# Substitutions in a minibinder against a putative ketoacyl reductase

The starting design was a helical minibinder of 77 residues, and it could not be placed with confidence on its target, a putative ketoacyl reductase. All structures and binding effects described here were computed, and none was measured.

Target sequence: MSTLAIVGAGPQLGRAIGRRFAAEGVDVALIARSRTTLQAVADDLSDMGVRAEAFPADVTDRPALHAALTAAEERLGPIDILEYSPAPSPADLSRAPLVEATKVTVDSVLAQLDLYLLGGVAAVQHVLPGMLERGTGTILISSGAGSGPMIAPHVANVQIATGGMRNWILNLHAALSGTGVYAAHVAIAAFIGQGGHDSQPQTIAEAYWRLHTGRTEAELVIQDLPDDYLERGLADKFVEP

Starting binder sequence: GARAALKAAMELFKEKSREKQRRETADDGDNAEEERELNEKDIAQVEEMFEKMAEKGEEETRKAIPLLLYLFSLMFK

Each mutant was made from the running best, initially the starting design, and compared with it. All substitutions were in the binder.

## 1. I65E

With I65E, the binder was predicted to bind the target less tightly. The substitution put a negative charge in place of a hydrophobic side chain in helix 3. Neither design had a reliable placement, so contacts could not explain the loss, and I65 was kept.

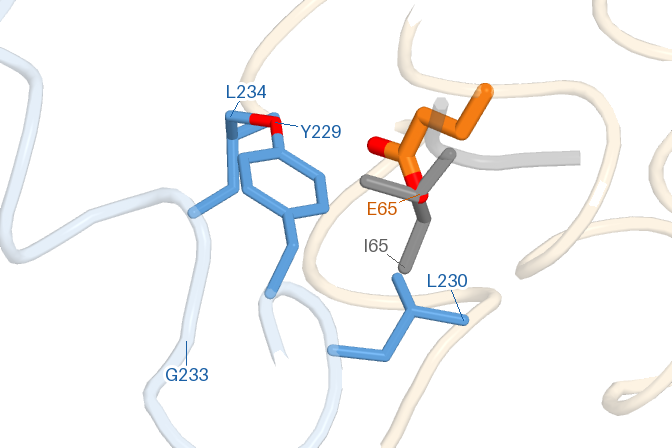
I65E near target Y229, L230 and L234, with the old side chain in gray, the new one in orange and target residues in blue. The close-ups each come from a single predicted structure, whose polar contacts are dashed; the text goes by what most predictions agree on, which may be fewer bonds.

## 2. M75I

Incorporating M75I was predicted to leave affinity about the same. The isoleucine, late in helix 3, preserved the hydrophobic character of methionine and lay against target P90. That modelled contact brought no clear advantage, and the starting design remained the running best.

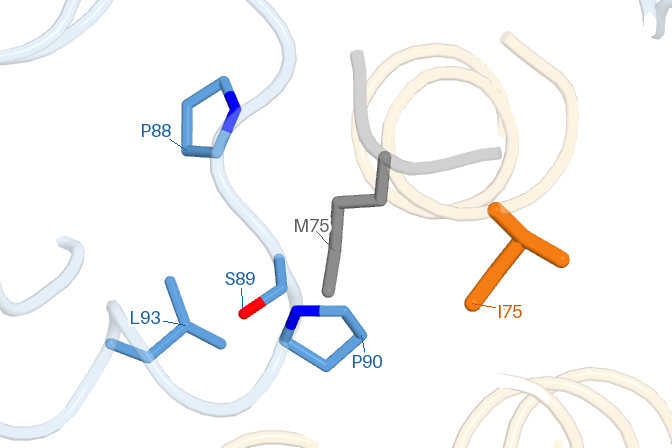
M75I beside target P88, S89, P90 and L93.

## 3. K20Y

For K20Y, binding was expected to rise. The binder now adopted a defined position, with the helix 1 tyrosine resting on target P11 and hydrogen bonding to target Q12. The gain could have come from adding a ring with a polar tip or from removing the charged lysine. K20Y was carried forward.

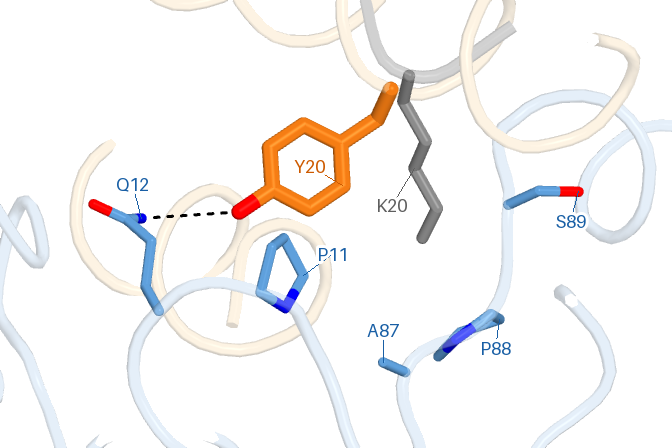
K20Y with target P11, Q12, A87, P88 and S89.

## 4. M53H

The computed consequence of M53H was weaker binding. M53, in helix 2, had leaned on target H154, and with histidine the binder lost its defined placement. A flexible, nonpolar side chain probably fitted against the target ring better than a second, more polar ring did. M53 was retained.

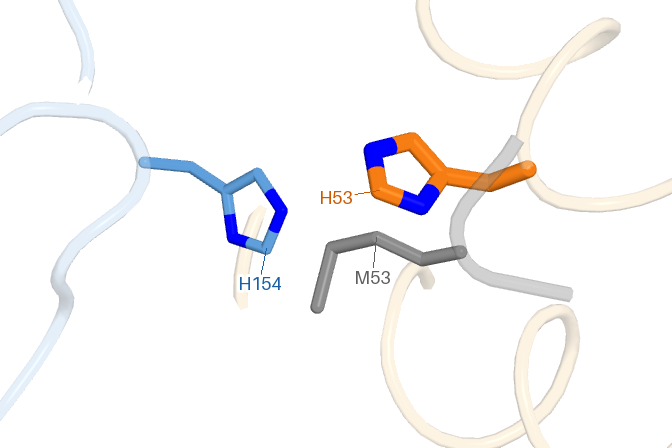
M53H next to target H154.

## 5. K16Q

The K16Q mutant's predicted binding was on par with that of the running best. In helix 1, lysine's packing against target Q194 gave way to a hydrogen bond from glutamine. Binder A5, E24 and L71 lost contact with target Y229, S89 and L98, respectively, which may have offset the new bond. The substitution was not adopted.

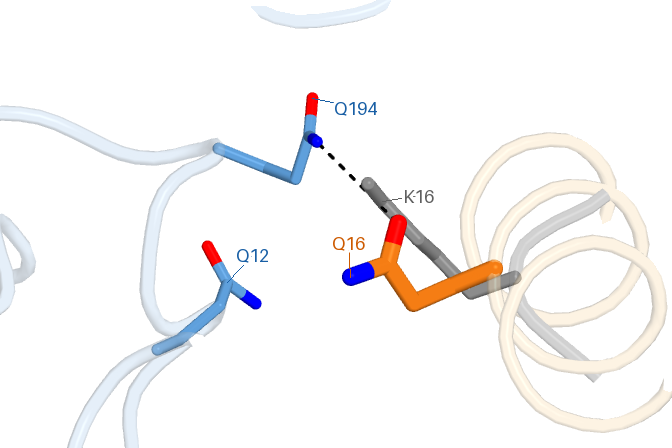
K16Q with target Q12 and Q194.

## 6. K77L

With K77L, the modelled binder held the target less tightly. The C-terminal K77 had formed backbone-to-backbone hydrogen bonds with target Q12 and L13, contacted L13 and S85, and hydrogen bonded to the backbone of target P86. The mutant had no dependable placement. Leucine's side chain cannot donate a hydrogen bond, which suggested that this site needed a polar tip. K77 stayed.

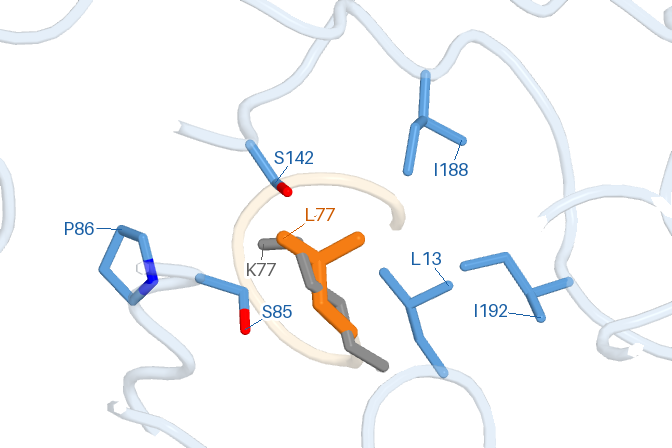
K77L among target L13, S85, P86, S142, I188 and I192.

## 7. F76H

Incorporating F76H had little effect on computed affinity. In the binder's terminal loop, phenylalanine had only grazed target Q12 and I192, and histidine only grazed I192, consistent with a minor role for either ring. Binder Y20 shifted from target P11 and Q12 to S89, which binder E24 no longer touched. The running best was unchanged.

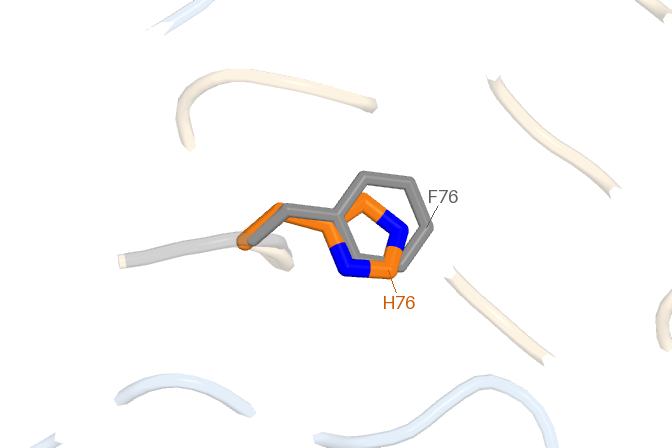
F76H, with no target residue near enough to be drawn.

## 8. S17F/R62K/K77I

For S17F/R62K/K77I, binding was expected to fall. S17 in helix 1 had brushed target P90, R62 in helix 3 had no consistent partner, and K77 had anchored the terminus. The mutant could not be placed reliably and was discarded. Loss of the lysine was a plausible cause, given K77L, but the three effects were not separated.

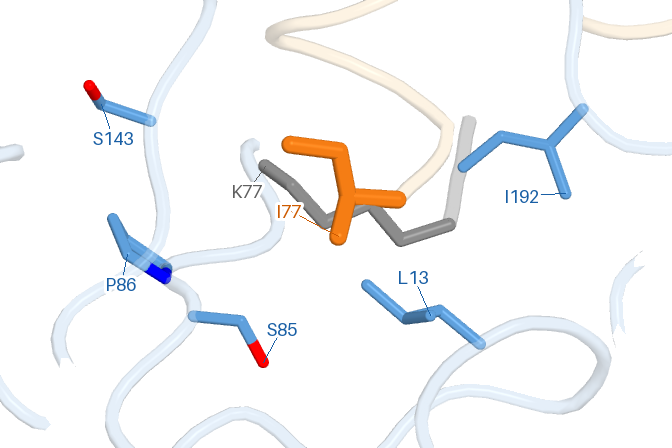
K77I with target L13, S85, P86, S143 and I192.

## 9. A9W

The predicted result of A9W was that binding held. Alanine in helix 1 had touched target F191, whereas tryptophan also reached P226, Y229 and R232 and hydrogen bonded to the Y229 backbone. Binder A5, E24 and K77 meanwhile parted from target Y229, S89 and S85, respectively. The larger side chain apparently redistributed contact without net benefit, and it was not kept.

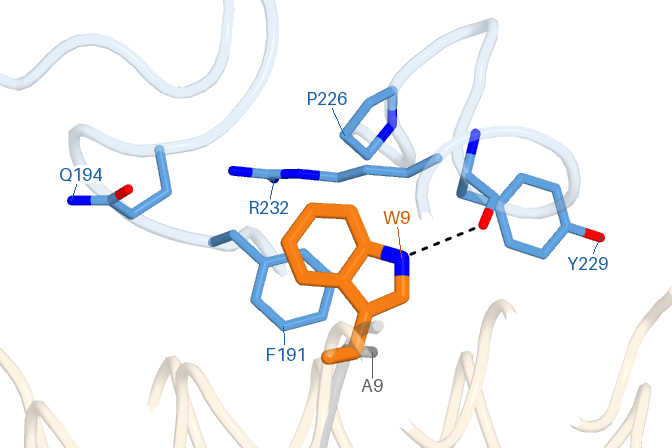
A9W with target F191, Q194, P226, Y229 and R232.

## 10. Y20V

The Y20V mutant's computed binding roughly matched that of the running best. Valine made no lasting contact where tyrosine had met target P11 and Q12. Binder K16 left target Q194 to hydrogen bond with Q12, while binder E24 and D42 lost interactions with target S89 and S94. The earlier gain at position 20 may therefore have owed more to removing lysine than to adding tyrosine. Y20 remained.

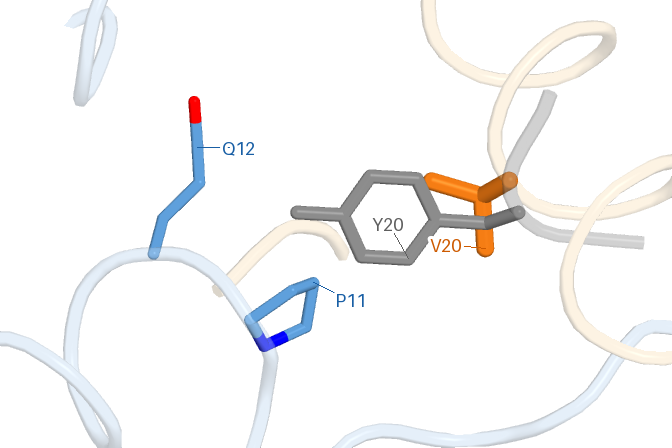
Y20V beside target P11 and Q12.

## 11. N39T

With N39T, the binder was predicted to bind more tightly. Both residues sat against target P90 from helix 2, so the visible changes lay elsewhere. Binder D27 gained a hydrogen bond to the backbone of target R35 and contact with T36, and binder E35 formed a salt bridge with target R95. These may have outweighed the interactions lost by binder A5, E24 and D42. N39T joined K20Y in the running best.

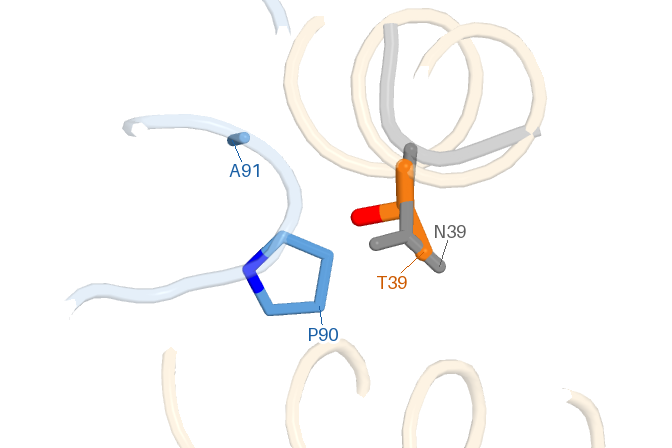
N39T next to target P90 and A91.

## 12. M75T

Incorporating M75T reduced predicted affinity. Methionine had covered target P90 and L93, while threonine only skimmed A87, P88 and L93. Binder L38 and T39 also lost contact with target R95 and P90, and new interactions from binder D42, R62 and P66 did not compensate. Since isoleucine had been tolerated in the starting design, threonine was probably too small or polar for this patch. M75 was kept.

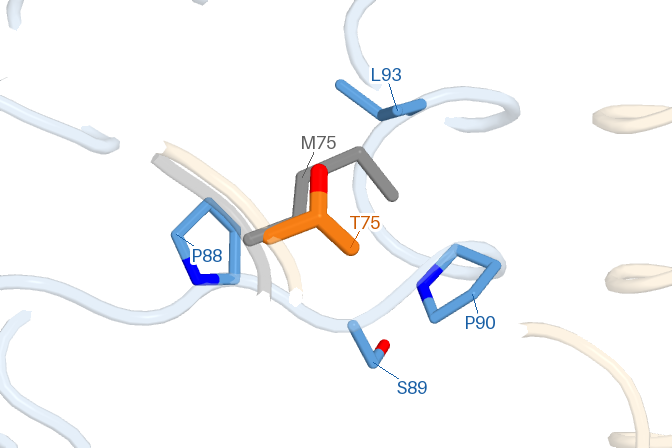
M75T with target P88, S89, P90 and L93.

## 13. F72V

For F72V, binding was expected to fall sharply. F72 in helix 3 had rested against the aromatic ring of target F191, and the valine mutant had no trustworthy placement. Valine removes the ring and also branches close to the backbone, which suits helices poorly, and this mutant alone could not distinguish those effects. It was set aside.

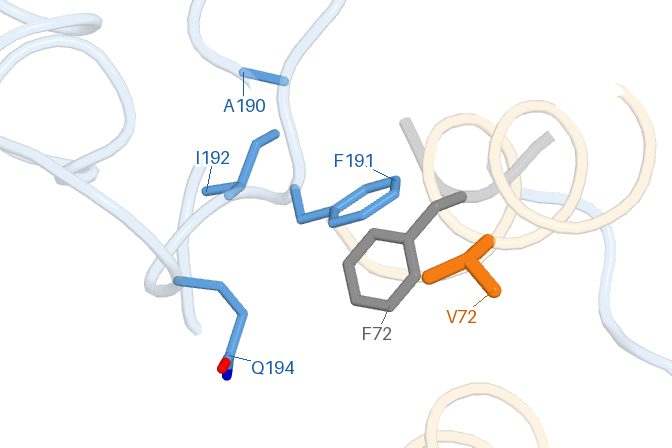
F72V near target A190, F191, I192 and Q194.

## 14. I65L

The modelled consequence of I65L was poorer binding. Isoleucine had contacted target L225 and Y229, but leucine retained only Y229. Binder D27, E35 and L38 lost polar links to target R35, R95 and S94, although binder K77 gained contact with target A87. The two side chains are isomers, so shape evidently mattered as well as hydrophobicity. I65 was retained.

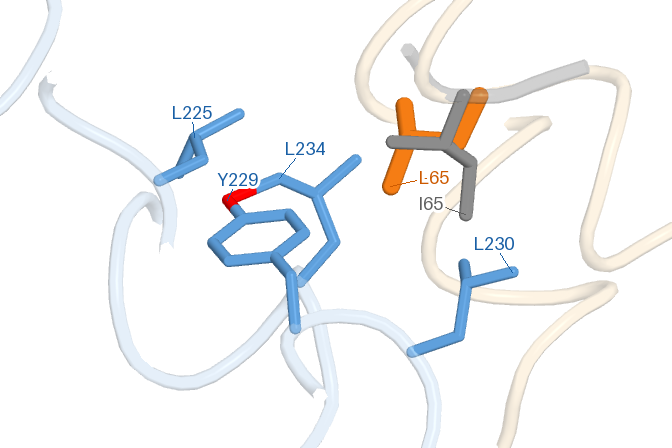
I65L with target L225, Y229, L230 and L234.

## 15. L69I/F72A/K77R

The L69I/F72A/K77R mutant's predicted binding was stronger than that of the running best. In helix 3, I69 kept leucine's contacts with target A190, F191 and L225 and exchanged A189 for F238, while A72 still touched F191. R77 preserved the terminal backbone bonds and hydrogen bonded to target S85 and the S143 backbone in place of P86.

Elsewhere, binder K16 and P66 reached target F191 and L225, binder L67 moved from target V155 to H154, and binder Y70 and L71 lost target T162 and L98. All three substitutions were carried forward, with none individually credited. A ring at position 72 was dispensable in this setting, suggesting that valine's branching had been the greater problem.

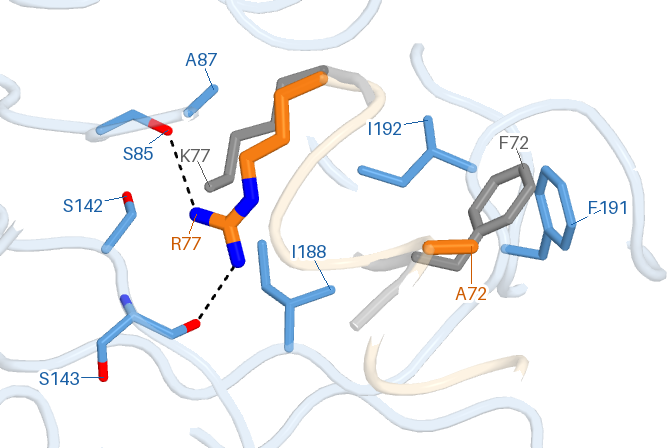
K77R and F72A with target S85, A87, S143, I188 and F191.

## 16. A5I/E60M/I65E

With A5I/E60M/I65E, the binder was predicted to bind far less tightly. A5 in helix 1 had scarcely reached target A235, E60 in helix 3 had no stable contact, and I65 had lain against target Y229. The mutant lost its defined placement and was dropped. A charge against a hydrophobic surface was a likely contributor, as I65E had been unfavorable alone, but the other substitutions could have added to the loss.

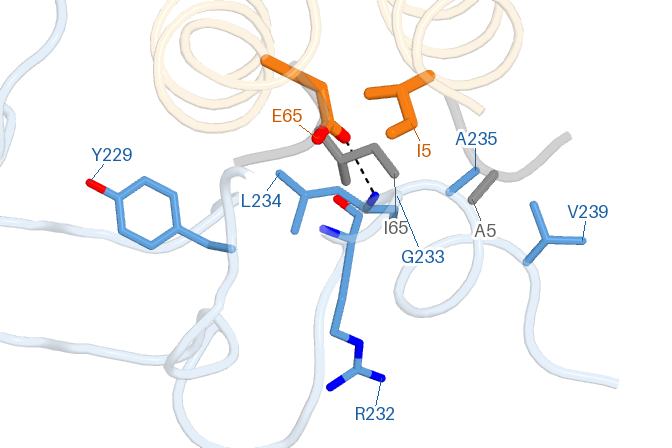
I65E and A5I near target Y229, R232, L234, A235 and V239.

## 17. D42H

Incorporating D42H raised computed affinity. Histidine in helix 2 kept aspartate's contacts with target P90 and S94 and added L93, and a larger, mostly neutral ring plausibly suited this partly nonpolar surface better. Binder Y20 moved from target P11 and Q12 to P88 and S89, hydrogen bonding to the A87 backbone, while binder A26 left target T36. D42H was carried forward.

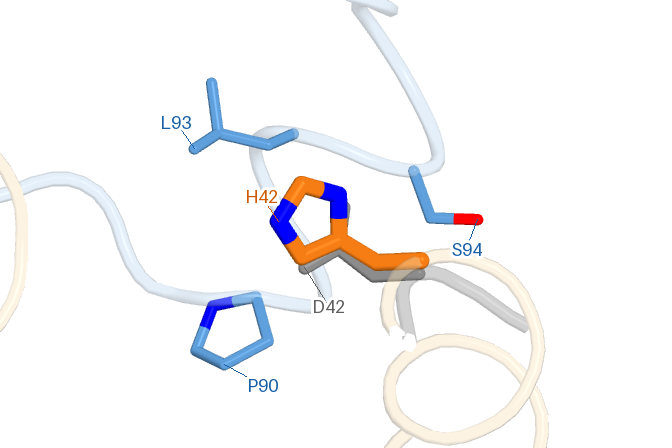
D42H beside target P90, L93 and S94.

## 18. R77K

For R77K, binding was expected to hold. Lysine kept the backbone bonds to target Q12 and L13 and the contacts with L13 and A87, but bonded to the P86 backbone instead of S85 and S143. The two basic residues appeared interchangeable, suggesting that the gain in mutant 15 came mainly from L69I, F72A or both. R77 was retained.

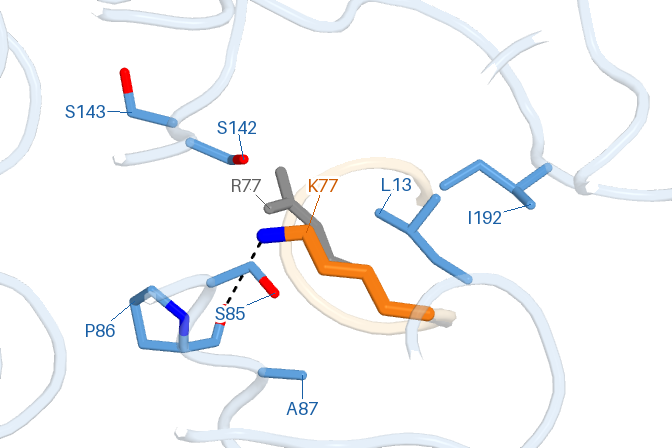
R77K with target L13, S85, P86, A87 and S143.

## The final design

The overall best was mutant 17, which carried K20Y/N39T/D42H/L69I/F72A/K77R. Its predicted binding was far stronger than that of the starting design, and its interface was modelled with confidence.

Final binder sequence: GARAALKAAMELFKEKSREYQRRETADDGDNAEEERELTEKHIAQVEEMFEKMAEKGEEETRKAIPLLIYLASLMFR

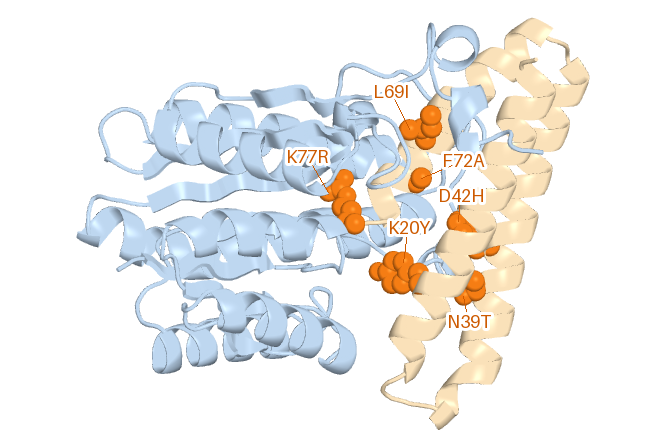
The whole final complex, with the target in pale blue, the binder in pale orange and side chains that differ from the start as orange spheres.

## What the target wants from a binder

The predictions favored a largely hydrophobic helix 3 at the center of the interface. Binder I65, P66, I69 and A72 covered the surface formed by target A190, F191, L225, P226, Y229 and L230. Isoleucine was the best residue tried at position 65, and alanine sufficed at 72 alongside I69. Binder Y70, S73 and L74 also engaged target Q159, I188 and Y116, respectively, but were never varied.

Around this center, the models favored methionine at 53 against target H154, and a sizable nonpolar residue at 75 together with histidine at 42 against target P90 and L93. Threonine was preferred to asparagine at 39, and either tyrosine or valine appeared preferable to lysine at 20. Position 77 called for a long, basic hydrogen bond donor, either lysine or arginine. Binder E24, D27 and E35 supplied further polar links to target R33, S34 to T36, and R95.

The predictions disfavored glutamate or leucine at 65, valine at 72, histidine at 53, threonine at 75 and an aliphatic residue at 77. Added bulk at 9 and a new hydrogen bond at 16 brought no predicted gain, so a new contact was best judged together with what the rest of the interface gave up.